A phenylalanine on a strand of the Ig-like V-type domain of human cell adhesion molecule 2 offers a binder an aromatic surface, flanked by loops bearing both charged and nonpolar side chains. This domain is the target, and the starting design is a helical minibinder of 91 residues.

Target sequence: PLTQNVTVVEGGTAILTCRVDQNDNTSLQWSNPAQQTLYFDDKKALRDNRIELVRASWHELSISVSDVSLSDEGQYTCSLFTMPVKTSKAYLT

Starting binder: DSKSSSDDELLLTLIEVIEILITKFPKQPDSEDFVQAATQVIKTFLDSIDSPDEHRRAVRELRKHIERRKKKYPDNPDLQKFLDELLKALQ

All structures and binding effects described here are predicted by computation, not measured in a laboratory. The phenylalanine is target F40, and the binder meets it with its first two helices. Mutations are always in the binder, and each variant is built on and compared with the best design so far, called the reference.

What does V41->I/I42->L do in helix 2, where V41 rests against target T37 and F40 and I42 has no lasting target contact?

Result: Predicted affinity is about the same, and the starting design remains the reference. The larger I41 also reaches target Q29 and F81, while L42 stays off the interface. Hydrogen bonds are both gained and lost elsewhere, so the changes may cancel.

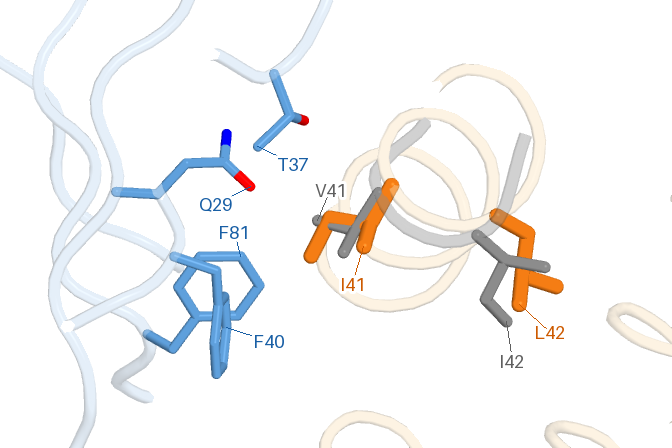
V41->I/I42->L near target Q29, T37, F40 and F81, with old side chains gray, new ones orange and target residues blue. In every panel, a dashed line is a polar contact in that particular model; the text counts only contacts that most of the models share.

In binder helix 2, F34 lies against target F81 and M83, while S48 touches target R47 and hydrogen-bonds to the backbone of target A45. How does F34->Y/S48->Q fare?

Result: This variant is predicted to bind better and becomes the reference. Y34 keeps the ring's contacts and adds target V85. The longer Q48 hydrogen-bonds to the target backbone at both A45 and R47 and touches L46. Either broader packing or better backbone bonding could be responsible.

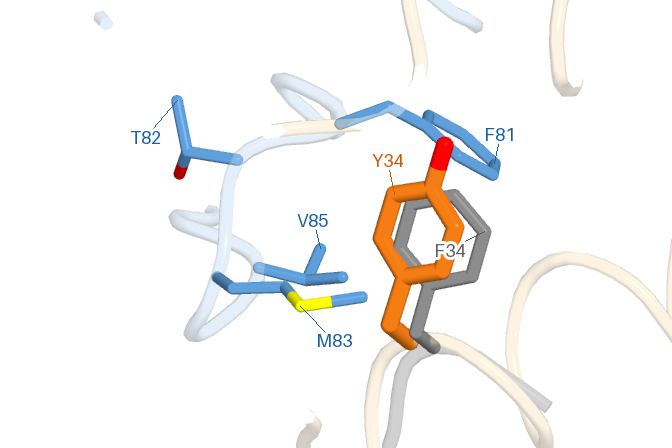
F34->Y beside target F81, T82, M83 and V85.

What follows from I20->V/D33->E, given that I20 in helix 1 contacts target F40 and K43, and D33 in helix 2 contacts target V85?

Result: Computed binding hardly moves, and the reference stays. V20 keeps target F40 but loses K43, and E33 only grazes target P84 and V85. Salt bridges to target K43 and D41 also disappear, which suggests that they are not decisive.

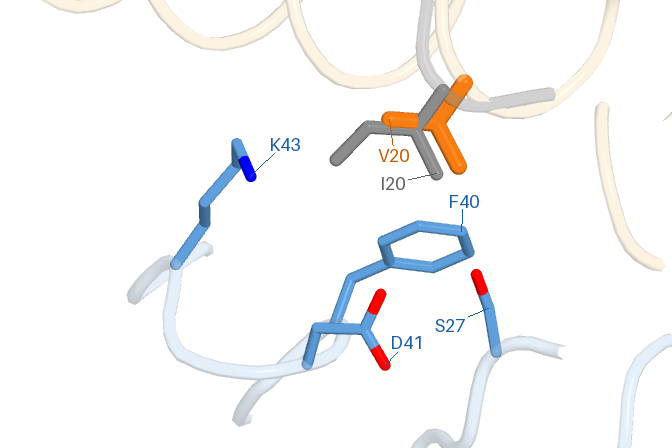
I20->V with target S27, F40, D41 and K43.

Binder Q40, in helix 2, touches target Q35 and hydrogen-bonds to its backbone. What happens with I20->R/Q40->L, which also replaces the isoleucine next to target F40 and K43?

Result: The calculation has no clear preference, so neither mutation is kept. R20 still meets target F40 and forms salt bridges with target D41 and D42, but the nearby positive charge of target K43 may offset them. L40 only brushes target Q35 and T37.

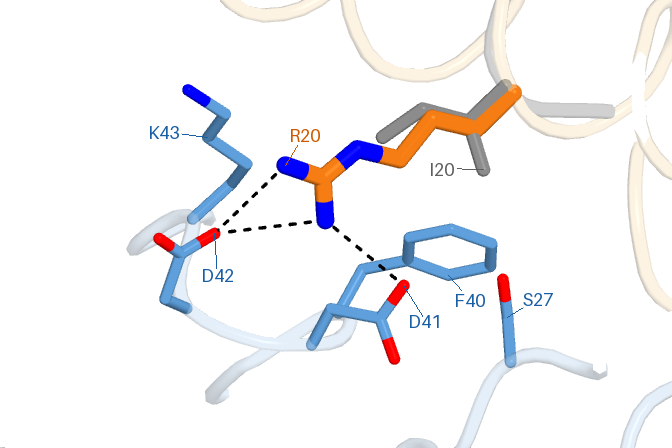
I20->R among target S27, F40, D41, D42 and K43.

In the reference, binder S6 in helix 1 hydrogen-bonds to target R47, and binder Q28, in a loop, skims target M83. Does S6->A/Q28->N matter?

Result: Predicted affinity holds about level, leaving the reference in place. A6 loses contact with the target, and N28 still just reaches target M83. The serine's hydrogen bonds appear dispensable.

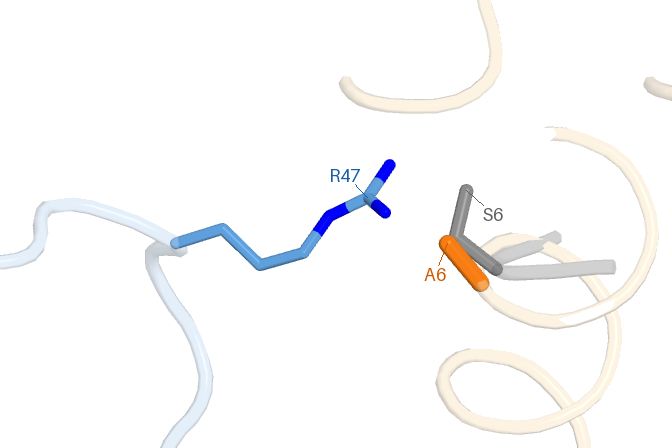
S6->A and target R47.

How about S6->D/P29->E, which puts acids in place of that serine bonded to target R47 and a loop proline lightly touching target M83?

Result: Computed binding is essentially unchanged, and the variant is set aside. Neither acid finds a steady partner, and binder Y34 loses target V85. An opposite charge in the neighborhood does not guarantee a salt bridge.

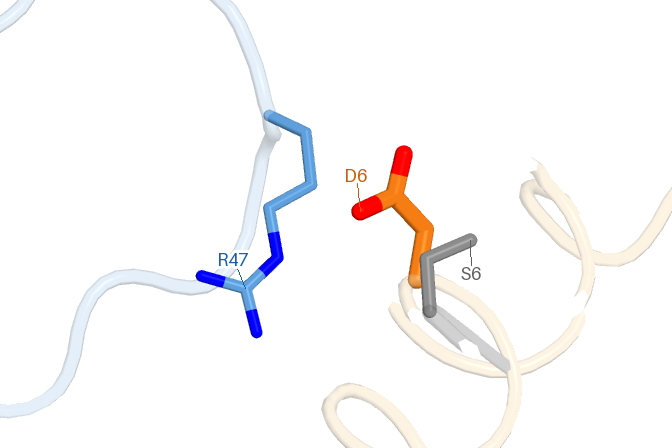
S6->D and target R47.

Binder S6 bonds to target R47, binder Q28 skims target M83, and binder D33 leans on target V85. What does S6->R/Q28->A/D33->S bring?

Result: Predicted affinity rises, and all three mutations enter the reference. R6 has no steady contact, but A28 settles against target M83, and S33 touches target P84 and V85, hydrogen-bonding to the latter's backbone. Binder T13 gains a hydrogen bond to target R47. Smaller side chains may fit the nonpolar target loop more closely, though no single mutation can be credited.

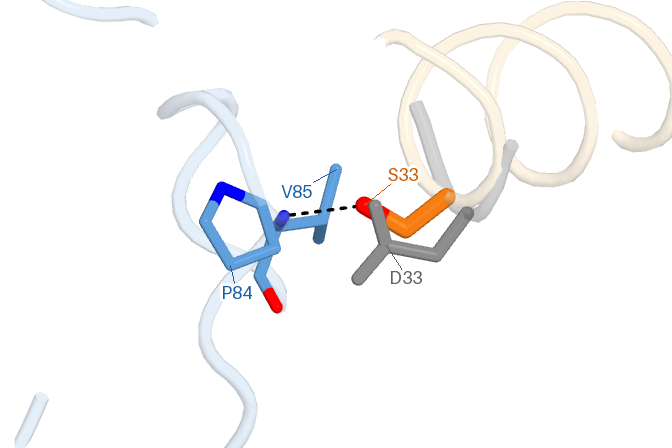
D33->S beside target P84 and V85.

Binder K64, in helix 3, makes no sustained contact with the target. What is the effect of K64->R?

Result: The variant is predicted to bind about as well and is not kept. R64 also stays off the target. Binder T13 loses its hydrogen bond to target R47, and binder K24 its salt bridge with target D41, at no evident cost.

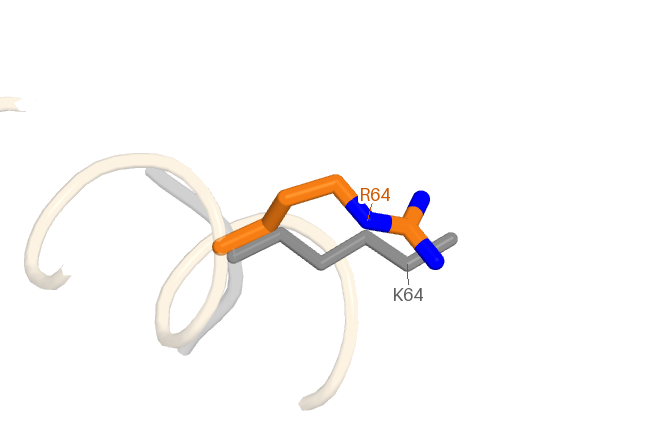
K64->R, with no target residue close enough to draw.

Binder I20 sits against target F40 and K43, while binder Q48 touches target L46 and bonds to the backbone on either side of it. Where does I20->L/Q48->R lead?

Result: Predicted affinity falls sharply, and the reference stands. L20 retains only target F40. R48 keeps the bond to target A45 but loses the one to target R47, and brings a positive charge up against that arginine. Binder R6 is now close to it too, while binder L10 and T13 lose their contacts with it. Repulsion is a plausible cause, although L20 may share the blame.

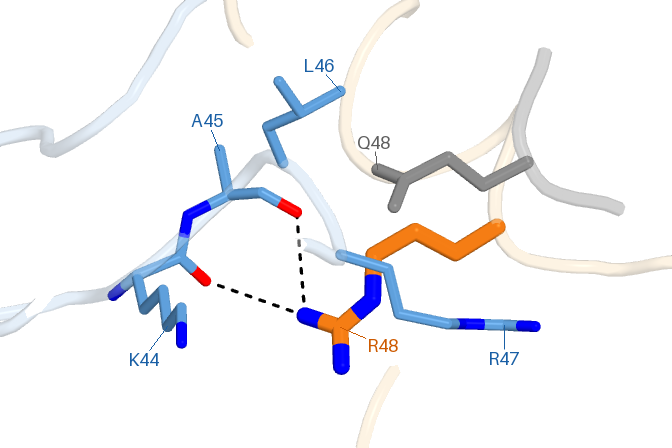
Q48->R with target K44, A45, L46 and R47.

What comes of D30->A, at a loop aspartate that makes only glancing contact with target M83?

Result: Computed binding goes up, and A30 joins the reference. The alanine nestles against target M83, binder S31 shifts from that methionine to target P84, and binder Y34 regains target V85. A methyl group probably suits this nonpolar patch better than a carboxylate, which is costly to strip of water.

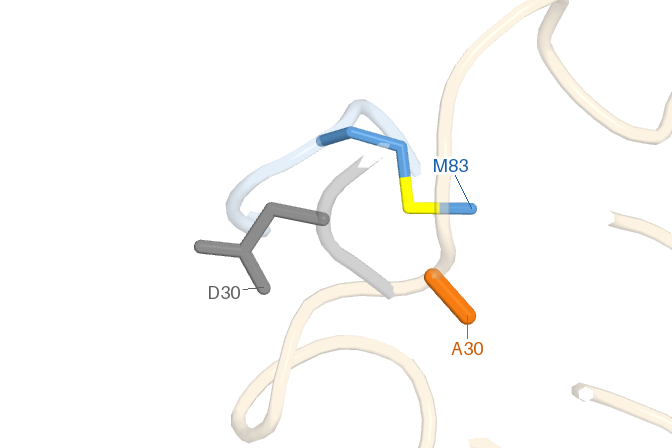
D30->A near target M83, with the old binder laid onto the new pose.

Binder A37, in helix 2, lies against target F81. How does the calculation treat A37->N?

Result: It is neither favored nor disfavored, so alanine stays. N37 keeps target F81, adds target V85 and hydrogen-bonds to target S79. The cost of partly burying a polar amide may consume what these contacts offer.

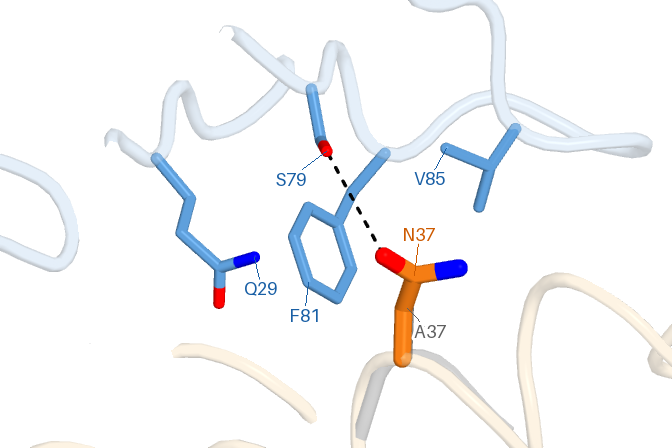
A37->N among target Q29, S79, F81 and V85.

In helix 2, binder Y34 contacts target F81, M83 and V85, and binder F45 contacts target A45. What happens with Y34->M/F45->Q?

Result: This variant is predicted to bind worse and is dropped. Both new side chains keep the same partners, so those contacts do not explain the decline. Elsewhere, binder V17 loses target K43 and binder K24 loses target N25. One or both rings may help brace the helices against the target.

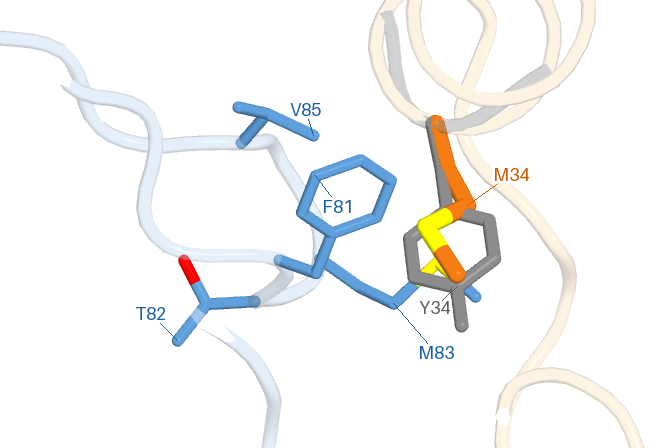
Y34->M beside target F81, T82, M83 and V85.

Binder T13, in helix 1, hydrogen-bonds to target R47. What does another polar side chain do there, as in T13->N?

Result: Predicted affinity is lower, and threonine is retained. N13 only skirts target K44 and R47, without the hydrogen bond. Since that bond also vanishes with K64->R at no apparent cost, threonine's shape or fit may matter as well.

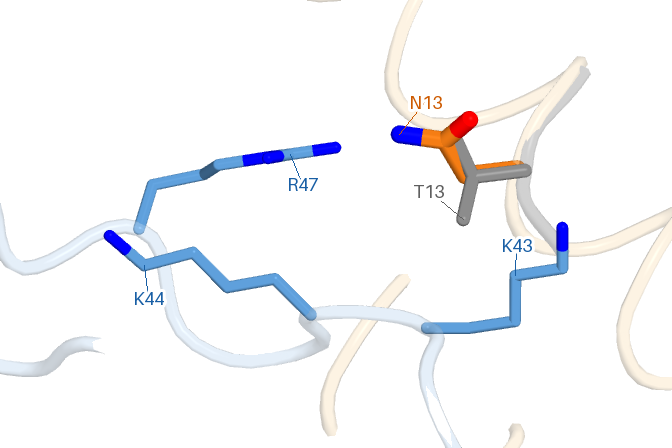
T13->N with target K43, K44 and R47.

Does S2->P make a difference at the start of helix 1, where the serine has no steady target partner?

Result: Computed binding stays much the same, as does the absence of contact, and the reference is unchanged. Proline is often tolerated in a helix's first turn, which may apply here.

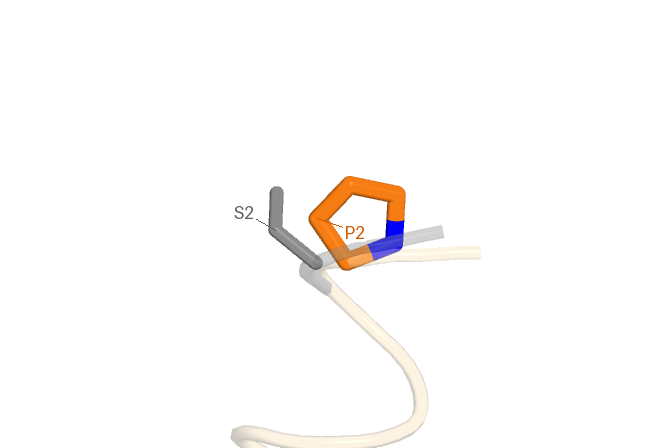
S2->P, with no target residue near enough to show.

What about D75->N, which removes a charge from a binder loop residue with no regular target contact?

Result: Predicted affinity shows no real shift, and the mutation is left behind. N75 does not engage the target either, so this charge seems to matter little to the interface.

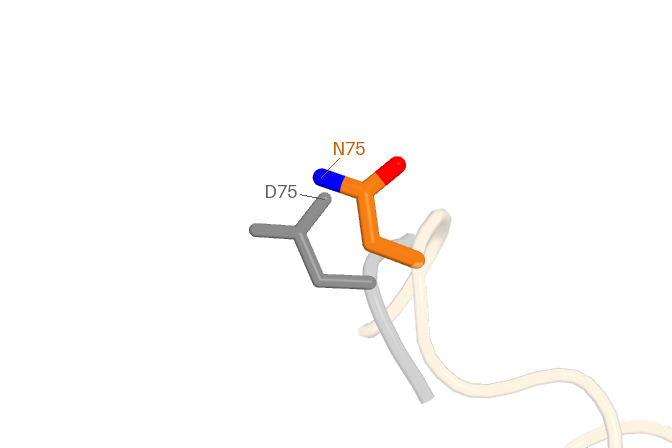
D75->N, with no target residue within drawing range.

Binder L10 in helix 1 touches target R47, binder Q40 touches target Q35, and binder L87 in helix 4 is off the interface. How does L10->I/Q40->L/L87->I compare?

Result: The calculation rates it about equal to the reference, which stays. I10 preserves the contact with target R47, L40 grazes target Q35 and T37, and I87 has no target partner. The leucine at position 40 seems to find little surface to bury.

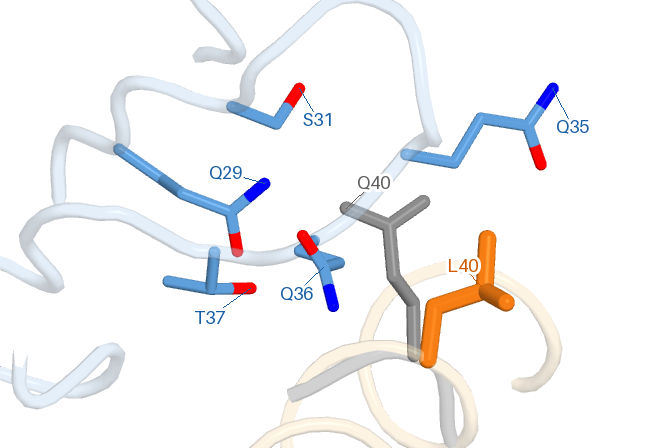
Q40->L with target Q29, S31, Q35, Q36 and T37.

What does I20->H do on its own, replacing the isoleucine that rests on target F40 and K43?

Result: Computed binding goes down, so isoleucine remains. H20 makes only faint contact with target F40, D41 and K43. Valine, arginine and leucine all keep contact with target F40, perhaps because their aliphatic carbons fit where a rigid, polar ring does not. That contact is no guarantee, as the variant pairing leucine with Q48->R shows.

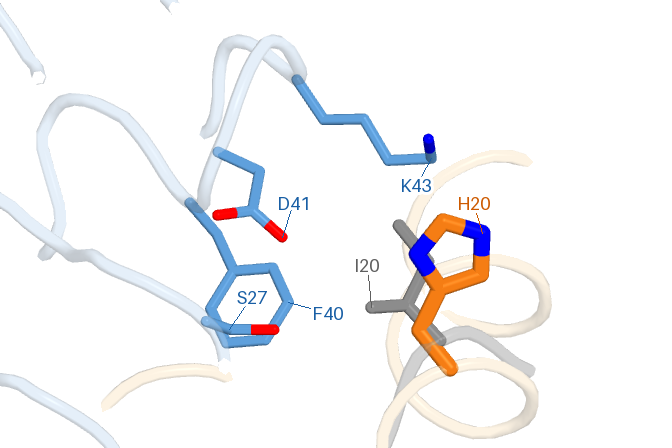
I20->H near target S27, F40, D41 and K43.

Binder Q40 contacts target Q35, whereas binder E32 in helix 2 and L62 in helix 3 lack steady target contacts. What follows from E32->P/Q40->L/L62->I?

Result: Predicted affinity is little changed, and nothing is carried forward. L40 again just brushes target Q35 and T37, while P32 and I62 remain uninvolved. Binder V41 trades target T37 for F40, and binder T44 loses target L46, apparently with little net effect.

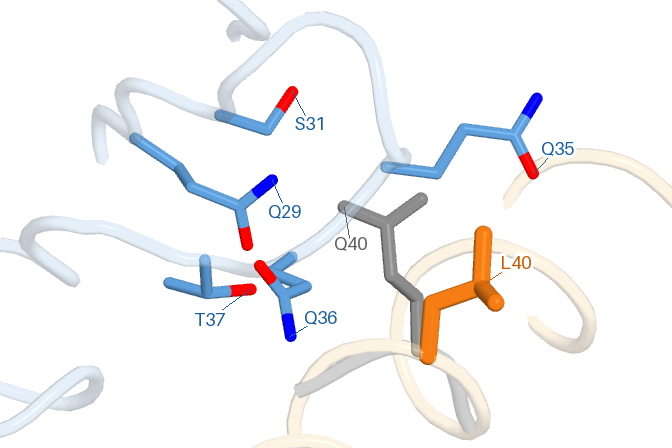
Q40->L beside target Q29, S31, Q35, Q36 and T37.

With A30 now in the reference and binder K64 still off the interface, how does K64->R fare?

Result: It is again predicted to bind about equally well, and lysine stays. R64 finds no lasting target partner, consistent with a position that has little influence on this site.

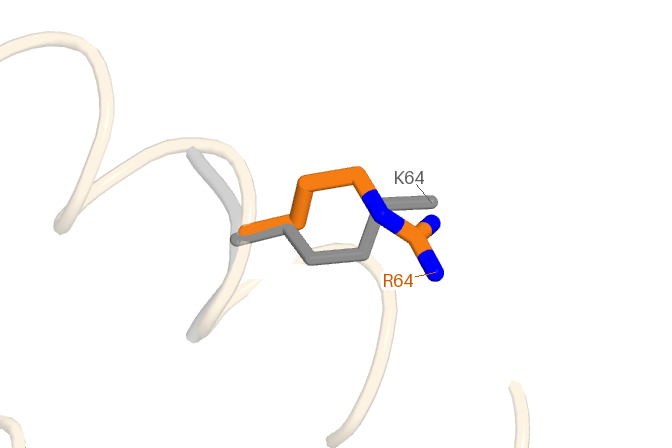
K64->R, with no target residue close enough to appear.

The best design overall carries S6->R/Q28->A/D30->A/D33->S/F34->Y/S48->Q. It is predicted to bind far better than the start, and its interface is modelled with confidence.

Final binder: DSKSSRDDELLLTLIEVIEILITKFPKAPASESYVQAATQVIKTFLDQIDSPDEHRRAVRELRKHIERRKKKYPDNPDLQKFLDELLKALQ

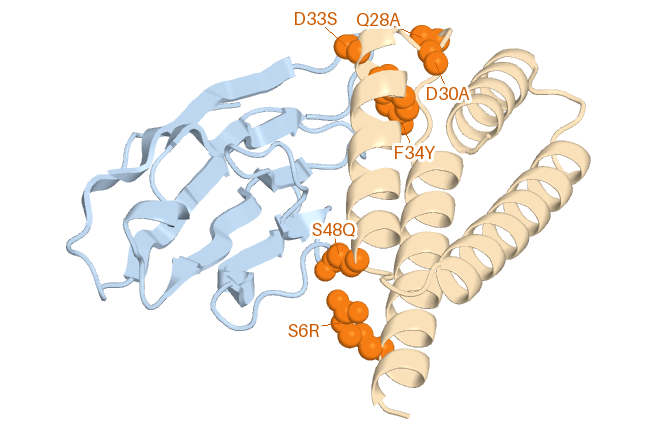
The whole final complex, with the target pale blue, the binder pale orange and side chains that differ from the start as orange spheres.

The predictions favor a binder with a nonpolar center, where V17, I20 and L21 cover target F40, and binder L21, Y34 and A37 meet target F81. Beside the target loop from M83 to V85, they favor small, uncharged binder residues. The clearest case is alanine at 30, while alanine at 28 and serine at 33 are supported only as part of a group. Keeping aromatic rings at binder positions 34 and 45 is favored over the methionine and glutamine pair.

Around that center, the favored design hydrogen-bonds to the target backbone through binder S33, T44 and Q48. It also matches charges, pairing binder E9 with target R47, binder E16 with target K43 and binder K24 with target D41, though extra salt bridges need not raise predicted affinity. The calculations advise against histidine at binder position 20, asparagine in place of threonine at 13 and, less certainly, a positive charge at 48 next to target R47.